Student: The target is a nitroreductase domain-containing protein from Bacillota: MLGEKQDFLWDTTYAVFDGQVAREKIDGFRNGYGTILYFIDENVVESLQEQFEFYADKFPVWANQANGMLQFNLWVALREAGIGASLQHYNPVINEAVAKLFDLSPKWTLMAQMPFGGFEEEPAPKEKEDIAKRVIIKK

The starting minibinder is: MRLGFVIIVRGGVATEEDLTEEEKENNSDPEKVQMILQGWPEDALKITKEVIDEIKRRIKEAQ

In silico complex, binder last:
Amino acid sequence: MLGEKQDFLWDTTYAVFDGQVAREKIDGFRNGYGTILYFIDENVVESLQEQFEFYADKFPVWANQANGMLQFNLWVALREAGIGASLQHYNPVINEAVAKLFDLSPKWTLMAQMPFGGFEEEPAPKEKEDIAKRVIIKK
Amino acid sequence: MRLGFVIIVRGGVATEEDLTEEEKENNSDPEKVQMILQGWPEDALKITKEVIDEIKRRIKEAQ
């Protein structure tokens, strides 16, 4: 009865990948403050698709984008609180295992995992493309 | 010591509860779709506040 849900999450993730992910990386997440799991309720998306059939093909894309807005806003809010976080995508490989572990509806799709409060080391610098090539201002 | 909790967030998609019966009947109206989509960033802000408040509370309680 350890009751540490984060341990179960990351141990399960490691087991599902069966040696294909670095143990040190998983242990880093496992030892952090916590992890946010991001989901979309497919029932809501499907209801919108049925209701607005002219846009049916767009609602999954728009829901994914909206979930991304939530992910980014939470990341910023954590940073404002002085808490480091990273964004991980062990889905869809872990989807069934995670749903079973937390007894979640099969209509909830796992979109991302955000471990937080576990890492303080800065990544090595990388060469960056000139921002002027990526941001264009029309006057 | 680590806190080890997991937060499960279901969000980023508005519900049908904001629609009237008349709005549901106009199922190809782009203005109604736009109105629904406009609610999604606001929903994300609301969820973010709730999650951050919970994280801060748990960190404080672990002290």

Tutor: Every structure and binding effect here is computed from models of the complex, not measured.

Student: Would R10S hurt how this binder sticks to the target?

Tutor: No, likely no real effect. On the binder's strand, R10 forms a salt bridge with target D41 and rests against W108. Serine instead hydrogen-bonds to D41's backbone and touches target F39 and W108, so the salt bridge seems dispensable. The start remains the running best.

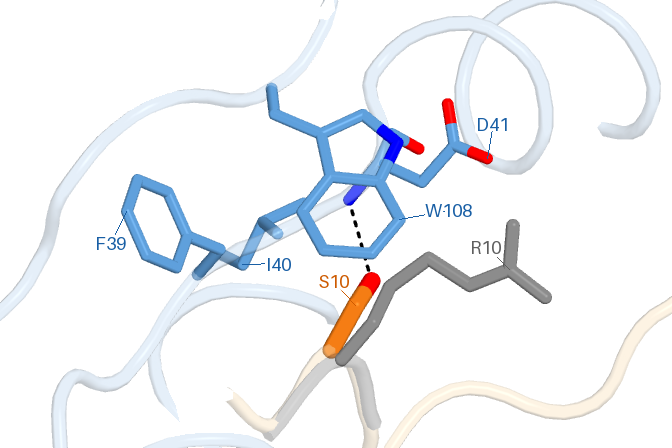
R10S near target F39, D41 and W108, with the old side chain gray, the new one orange and target residues blue. Throughout, dashed lines are the polar contacts of just the one model drawn; the text follows the consensus of the predictions, so the two can differ.

Student: True or false: the I36W/I52L mutant binds less tightly than the running best.

Tutor: True, it's predicted to bind less tightly. On the binder's helix, W36 keeps target L48 but loses F52, while L52 only grazes target A77 and L78, where isoleucine fits snugly. Binder W40 also loses target L48 and A63. Either mutation could be responsible.

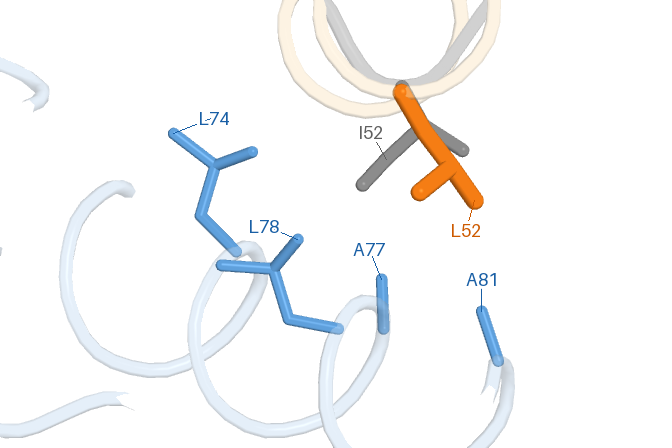
I52L beside target L74, A77, L78 and A81.

Student: Could you say whether G12M/T48L is favourable for binding?

Tutor: It's modelled as unfavourable. In a binder loop, M12 reaches target A66, M69 and L70, where glycine makes little contact. On the helix, L48 adds target A77 but gives up threonine's hydrogen bond to N73. Leaving that polar group without its partner may outweigh the extra packing, though neither mutation appears alone.

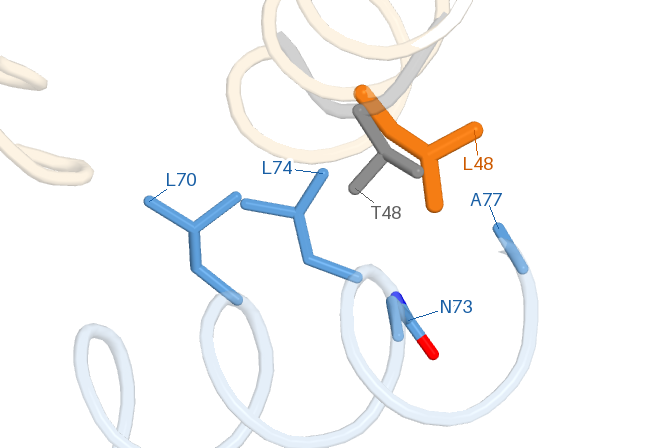
T48L among target L70, N73, L74 and A77.

Student: Does F5V/V6W hurt binding?

Tutor: No, predicted binding is essentially unchanged, and the pair isn't kept. The binder's strand appears to slide by a residue: V5 takes over V6's contacts with target K5, Q6, L37 and F102, while W6 replaces F5 against target F116. Backbone hydrogen bonds re-form in the new register, which may explain the tolerance.

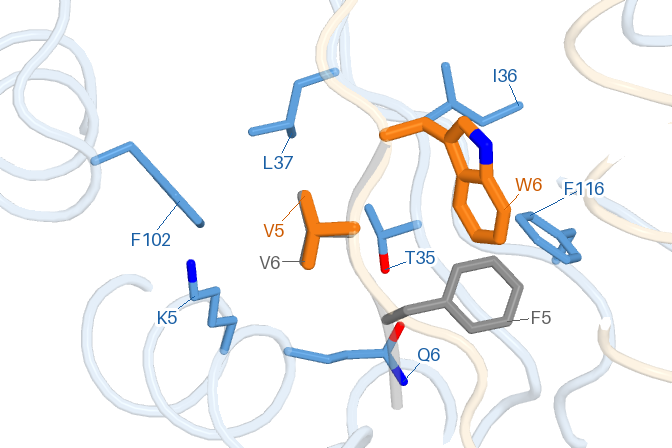
F5V/V6W with target K5, Q6, I36, L37, F102 and F116.

Student: Would R2K/V51W hurt the binder's hold on the target?

Tutor: Yes, it's predicted to hurt badly. Binder R2, in a loop, forms a salt bridge with target D7, and V51, on the helix, sits against target L74. The mutant has no reliable modelled placement, so contacts can't explain the result. Tryptophan may be too bulky there, but that's a guess.

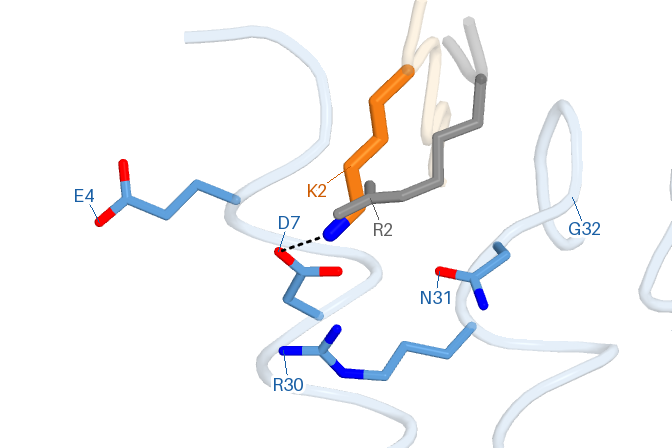
R2K near target D7, R30 and N31.

Student: True or false: G12W/I36F binds less tightly than the running best.

Tutor: True, computed binding is weaker. Unlike glycine, binder W12 presses against target L48, F59, W62 and A63, while binder W40 loses L48 and A63, suggesting that the tryptophans compete for space. Binder F36 also lacks isoleucine's contact with target F52, so the blame may be shared.

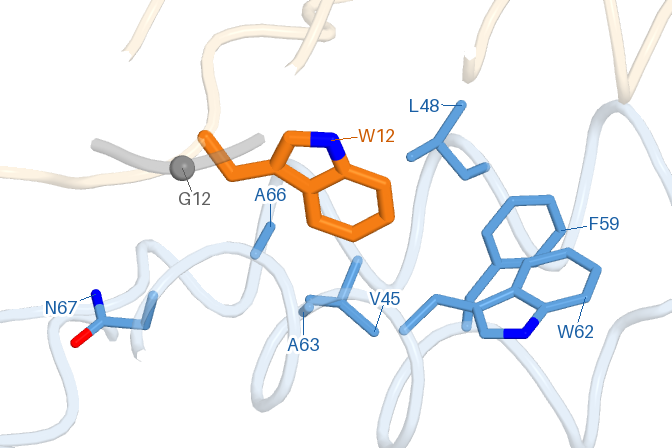
G12W beside target L48, F59, W62 and A63.

Student: Is R10V/I52V a favourable change?

Tutor: Yes, it's predicted to be favourable, and it becomes the running best. Binder V10 gives up the salt bridge but lies against target F39, D41 and W108. Valine suits strands and aromatic neighbours, which may help. Binder V52 draws back from target L74, A77 and L78, so its contacts show no obvious gain, but neither mutation can be credited alone.

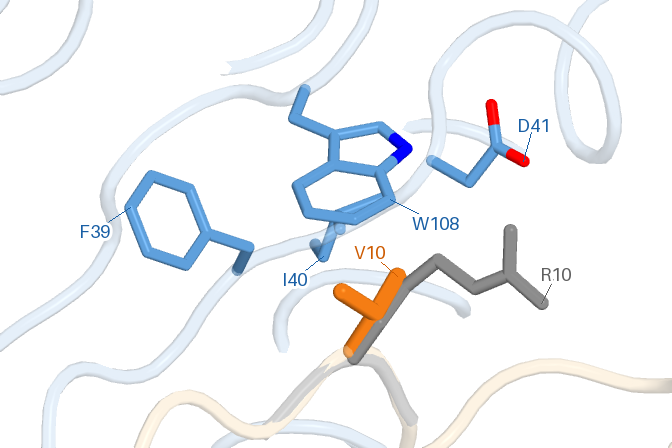
R10V beside target F39, D41 and W108.

Student: Does V33S hurt binding?

Tutor: Yes, the predicted loss is large. On the binder's helix, V33 nestles among target F52, Y55, F59 and W62. Small, polar serine merely brushes Y55, and binder I36 and W40 both lose target L48. This aromatic cluster seems to need a nonpolar side chain to seat the helix.

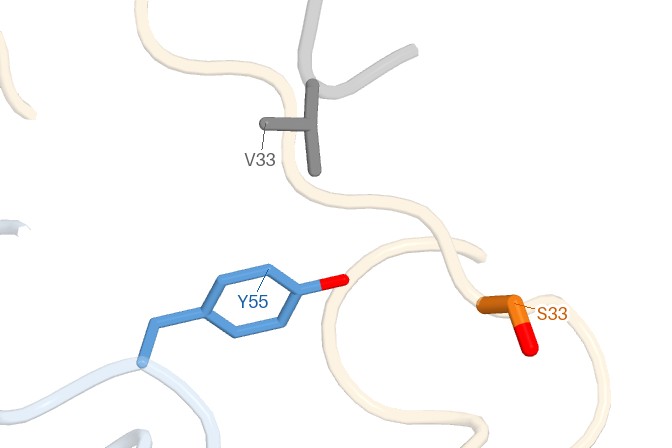
V33S near target Y55, with the old binder laid onto the new pose.

Student: Would E16L hurt how the binder sticks?

Tutor: No, likely no real effect, so it isn't kept. In the running best, binder loop residue E16 has no consistent partner. Leucine meets target S47, but a small polar residue probably offers it little to bury itself against.

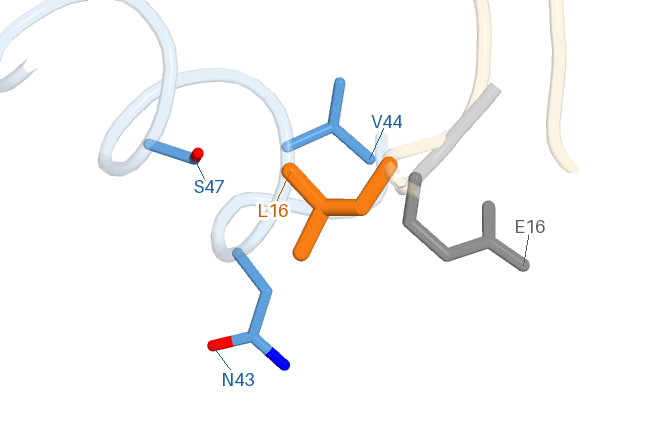
E16L near target N43, V44 and S47.

Student: True or false: V9I/P30E binds less tightly than the running best.

Tutor: False; it's expected to bind more tightly, and both mutations carry forward. Binder I9 loses valine's contact with target Y38 but keeps I36 and the backbone bonds to L37 and F39. Early in the binder's helix, E30 leans on target Y55, which proline hardly reaches, and binder D29 gains target F52. Better seating of that helix end is plausible, though the mutations' effects aren't separated.

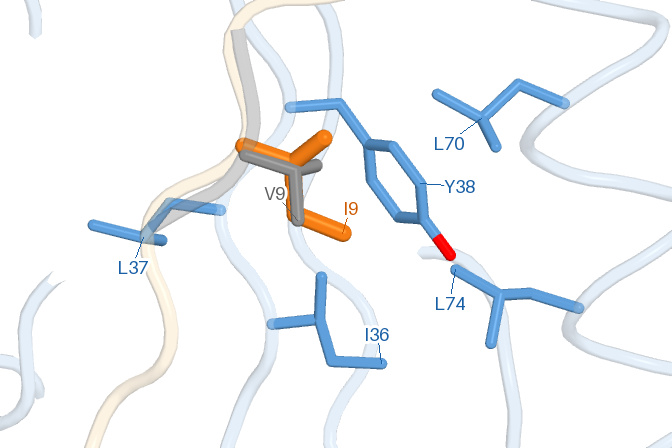
V9I with target I36, L37, Y38, L70 and L74.

Student: Could you say whether I59V is favourable?

Tutor: It's predicted to be neutral, so I59 stays. Near the end of the binder's helix, either side chain reaches target Y33, suggesting that isoleucine's extra carbon adds little.

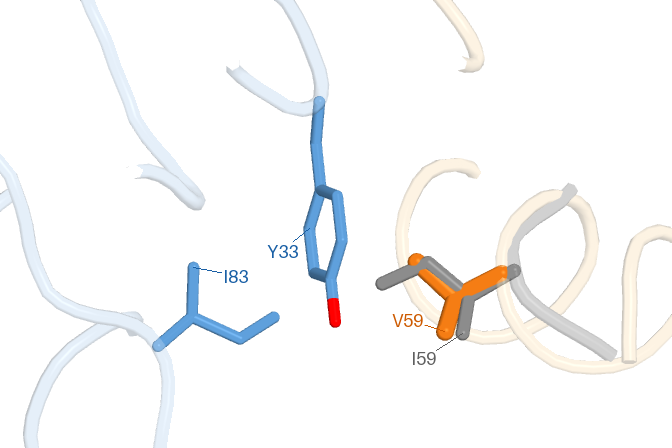
I59V beside target Y33 and I83.

Student: Does I8M/A44L hurt binding?

Tutor: Yes, it hurts modelled binding. On the binder's strand, M8 keeps target L37, F39 and F102 and adds L104; on its helix, L44 keeps target L70 and adds M69. However, binder V6, W40 and P41 lose target F102, L48 and M69, respectively. One or both larger side chains may nudge their neighbours out of place.

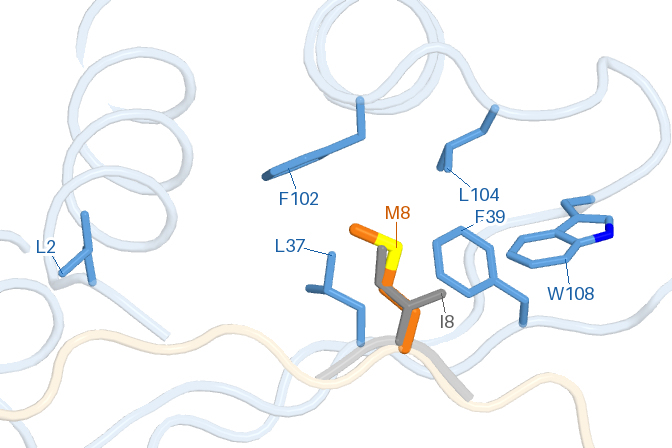
I8M among target L37, F39, F102 and L104.

Student: Would I55W hurt the binder's grip?

Tutor: Yes, it's predicted to hurt. On the binder's helix, I55 rests on target F116, whereas tryptophan lies against target L78, A81 and I83. Binder F5 loses F116 too, and binder G4 loses its backbone bond to target Q6. The large ring apparently disturbs the neighbouring strand.

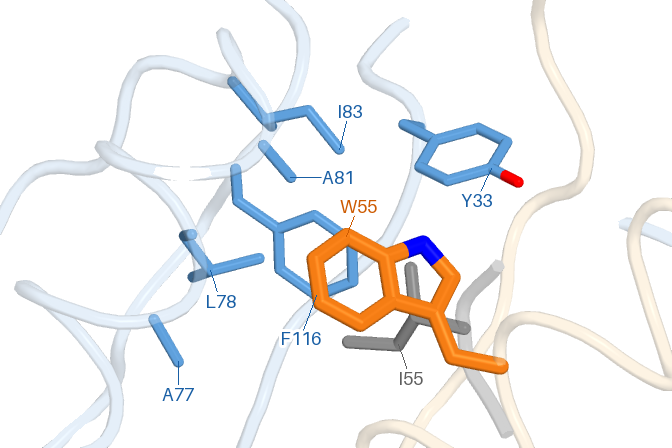
I55W with target L78, A81, I83 and F116.

Student: True or false: W40S binds less tightly than the running best.

Tutor: True, and by a large predicted margin. From the binder's helix, W40 spans target L48, W62, A63 and A66, while serine makes no lasting contact. Binder L37 picks up L48 and A63, but that seems a poor substitute for burying tryptophan's broad ring.

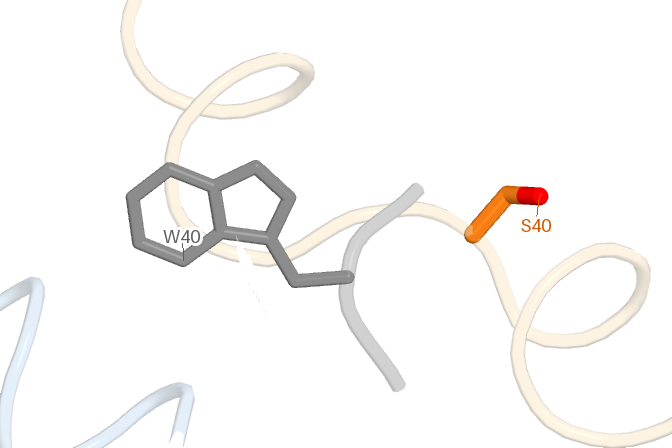
W40S, with the old binder laid onto the new pose and no target residue close enough to draw.

Student: Is G12P favourable for binding?

Tutor: Yes, it's computed to be favourable, and it joins the running best. Binder G12 only skims target A66, whereas proline settles against A66 and L70. Its compact ring may fill the gap without crowding binder W40, and may also stiffen the loop.

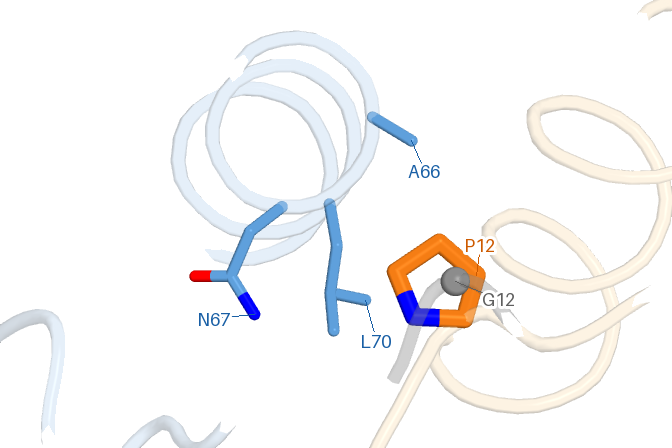
G12P beside target A66, N67 and L70.

Student: Does G11F/K32L hurt binding?

Tutor: No, expected binding is about the same, and neither mutation is kept. In the binder's loop, F11 retains glycine's backbone bonds to target F39 and N67 and adds packing against A66 and L70. Binder P12 loses L70, though, so gains and losses may cancel. On the helix, L32 touches target F52 just as lysine does.

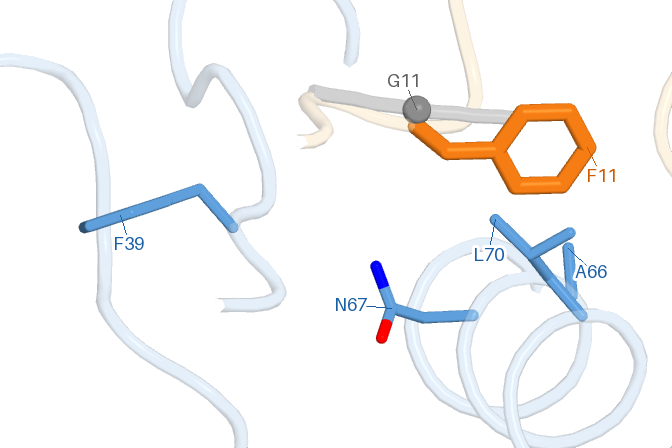
G11F with target F39, A66, N67 and L70.

Student: Would E16L/V33I hurt how the binder sticks?

Tutor: No, likely no real effect, so the running best stands. Binder E16 now hydrogen-bonds to target Q51; leucine loses that bond but stays in contact. Binder I33 meets the same aromatic cluster as valine, consistent with that site wanting a branched, nonpolar residue.

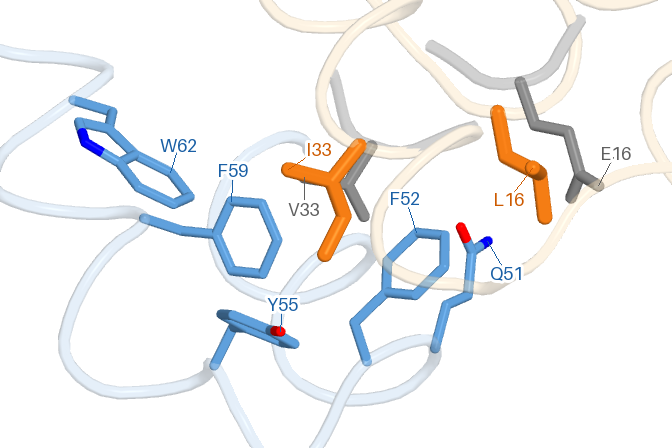
E16L/V33I with target Q51, F52, Y55, F59 and W62.

Student: True or false: W40V/V52F binds less tightly than the running best.

Tutor: True, it's predicted to bind less tightly. Binder V40 touches target A66 and M69 but loses tryptophan's reach to L48, W62 and A63. Binder F52 engages target A77, L78 and A81, where valine makes little contact. Given W40S, losing tryptophan is the likelier cause, though this pair doesn't isolate it.

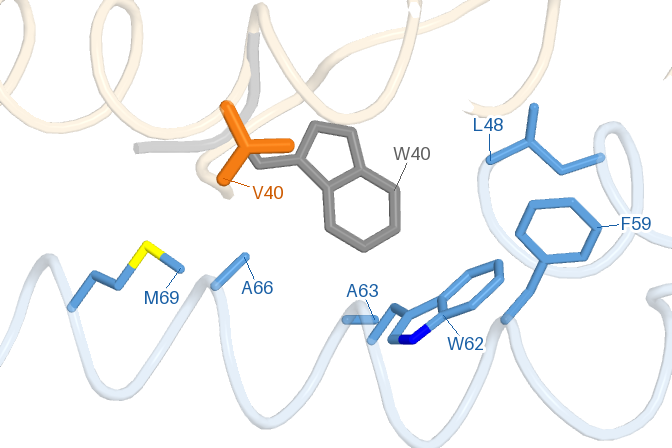
W40V near target L48, W62, A63, A66 and M69.

Student: Which design comes out best overall?

Tutor: The V9I/R10V/G12P/P30E/I52V mutant, predicted to bind far better than the start, with a confidently modelled interface: MRLGFVIIIVGPVATEEDLTEEEKENNSDEEKVQMILQGWPEDALKITKEVVDEIKRRIKEAQ

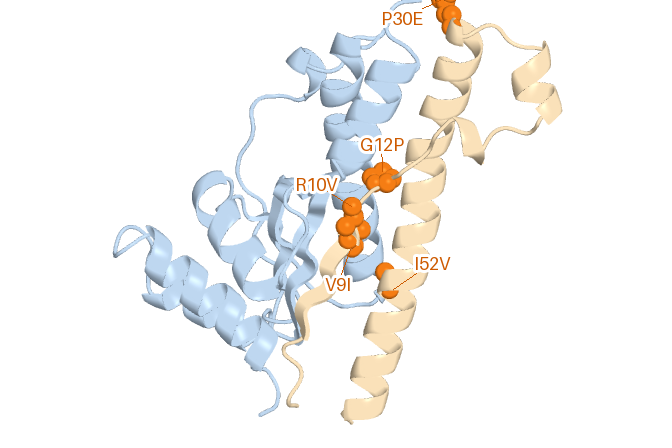
The final complex, with the target pale blue, the binder pale orange and side chains that differ from the start as orange spheres.

Student: What does this target want from a binder?

Tutor: The predictions favour a paired strand alongside a largely nonpolar helix face. Binder residues 4 to 11 run along target Y33 to F39, held by backbone hydrogen bonds, with F5 and branched hydrophobic residues at 6 to 10 supplying the packing. Position 10 needs no salt bridge, and compact proline suits position 12.

On the binder's helix, they favour valine or isoleucine at 33 for the target's aromatic cluster, and tryptophan at 40 against target L48 and W62. Isoleucine suits 55, beside target F116. The best design also has I36, A44, T48 with its bond to target N73, V51, and E30 against target Y55, though their support comes from paired mutations. Binder positions 16 and 59 tolerate the substitutions tried.

The predictions argue against shrinking binder 33 or 40 to serine and against tryptophan at 55. Pairs that put bulky residues at 12, 36, 44 or 51 also fare worse. Extra contacts seem worthwhile mainly when they leave the strand pairing and those helix anchors in place.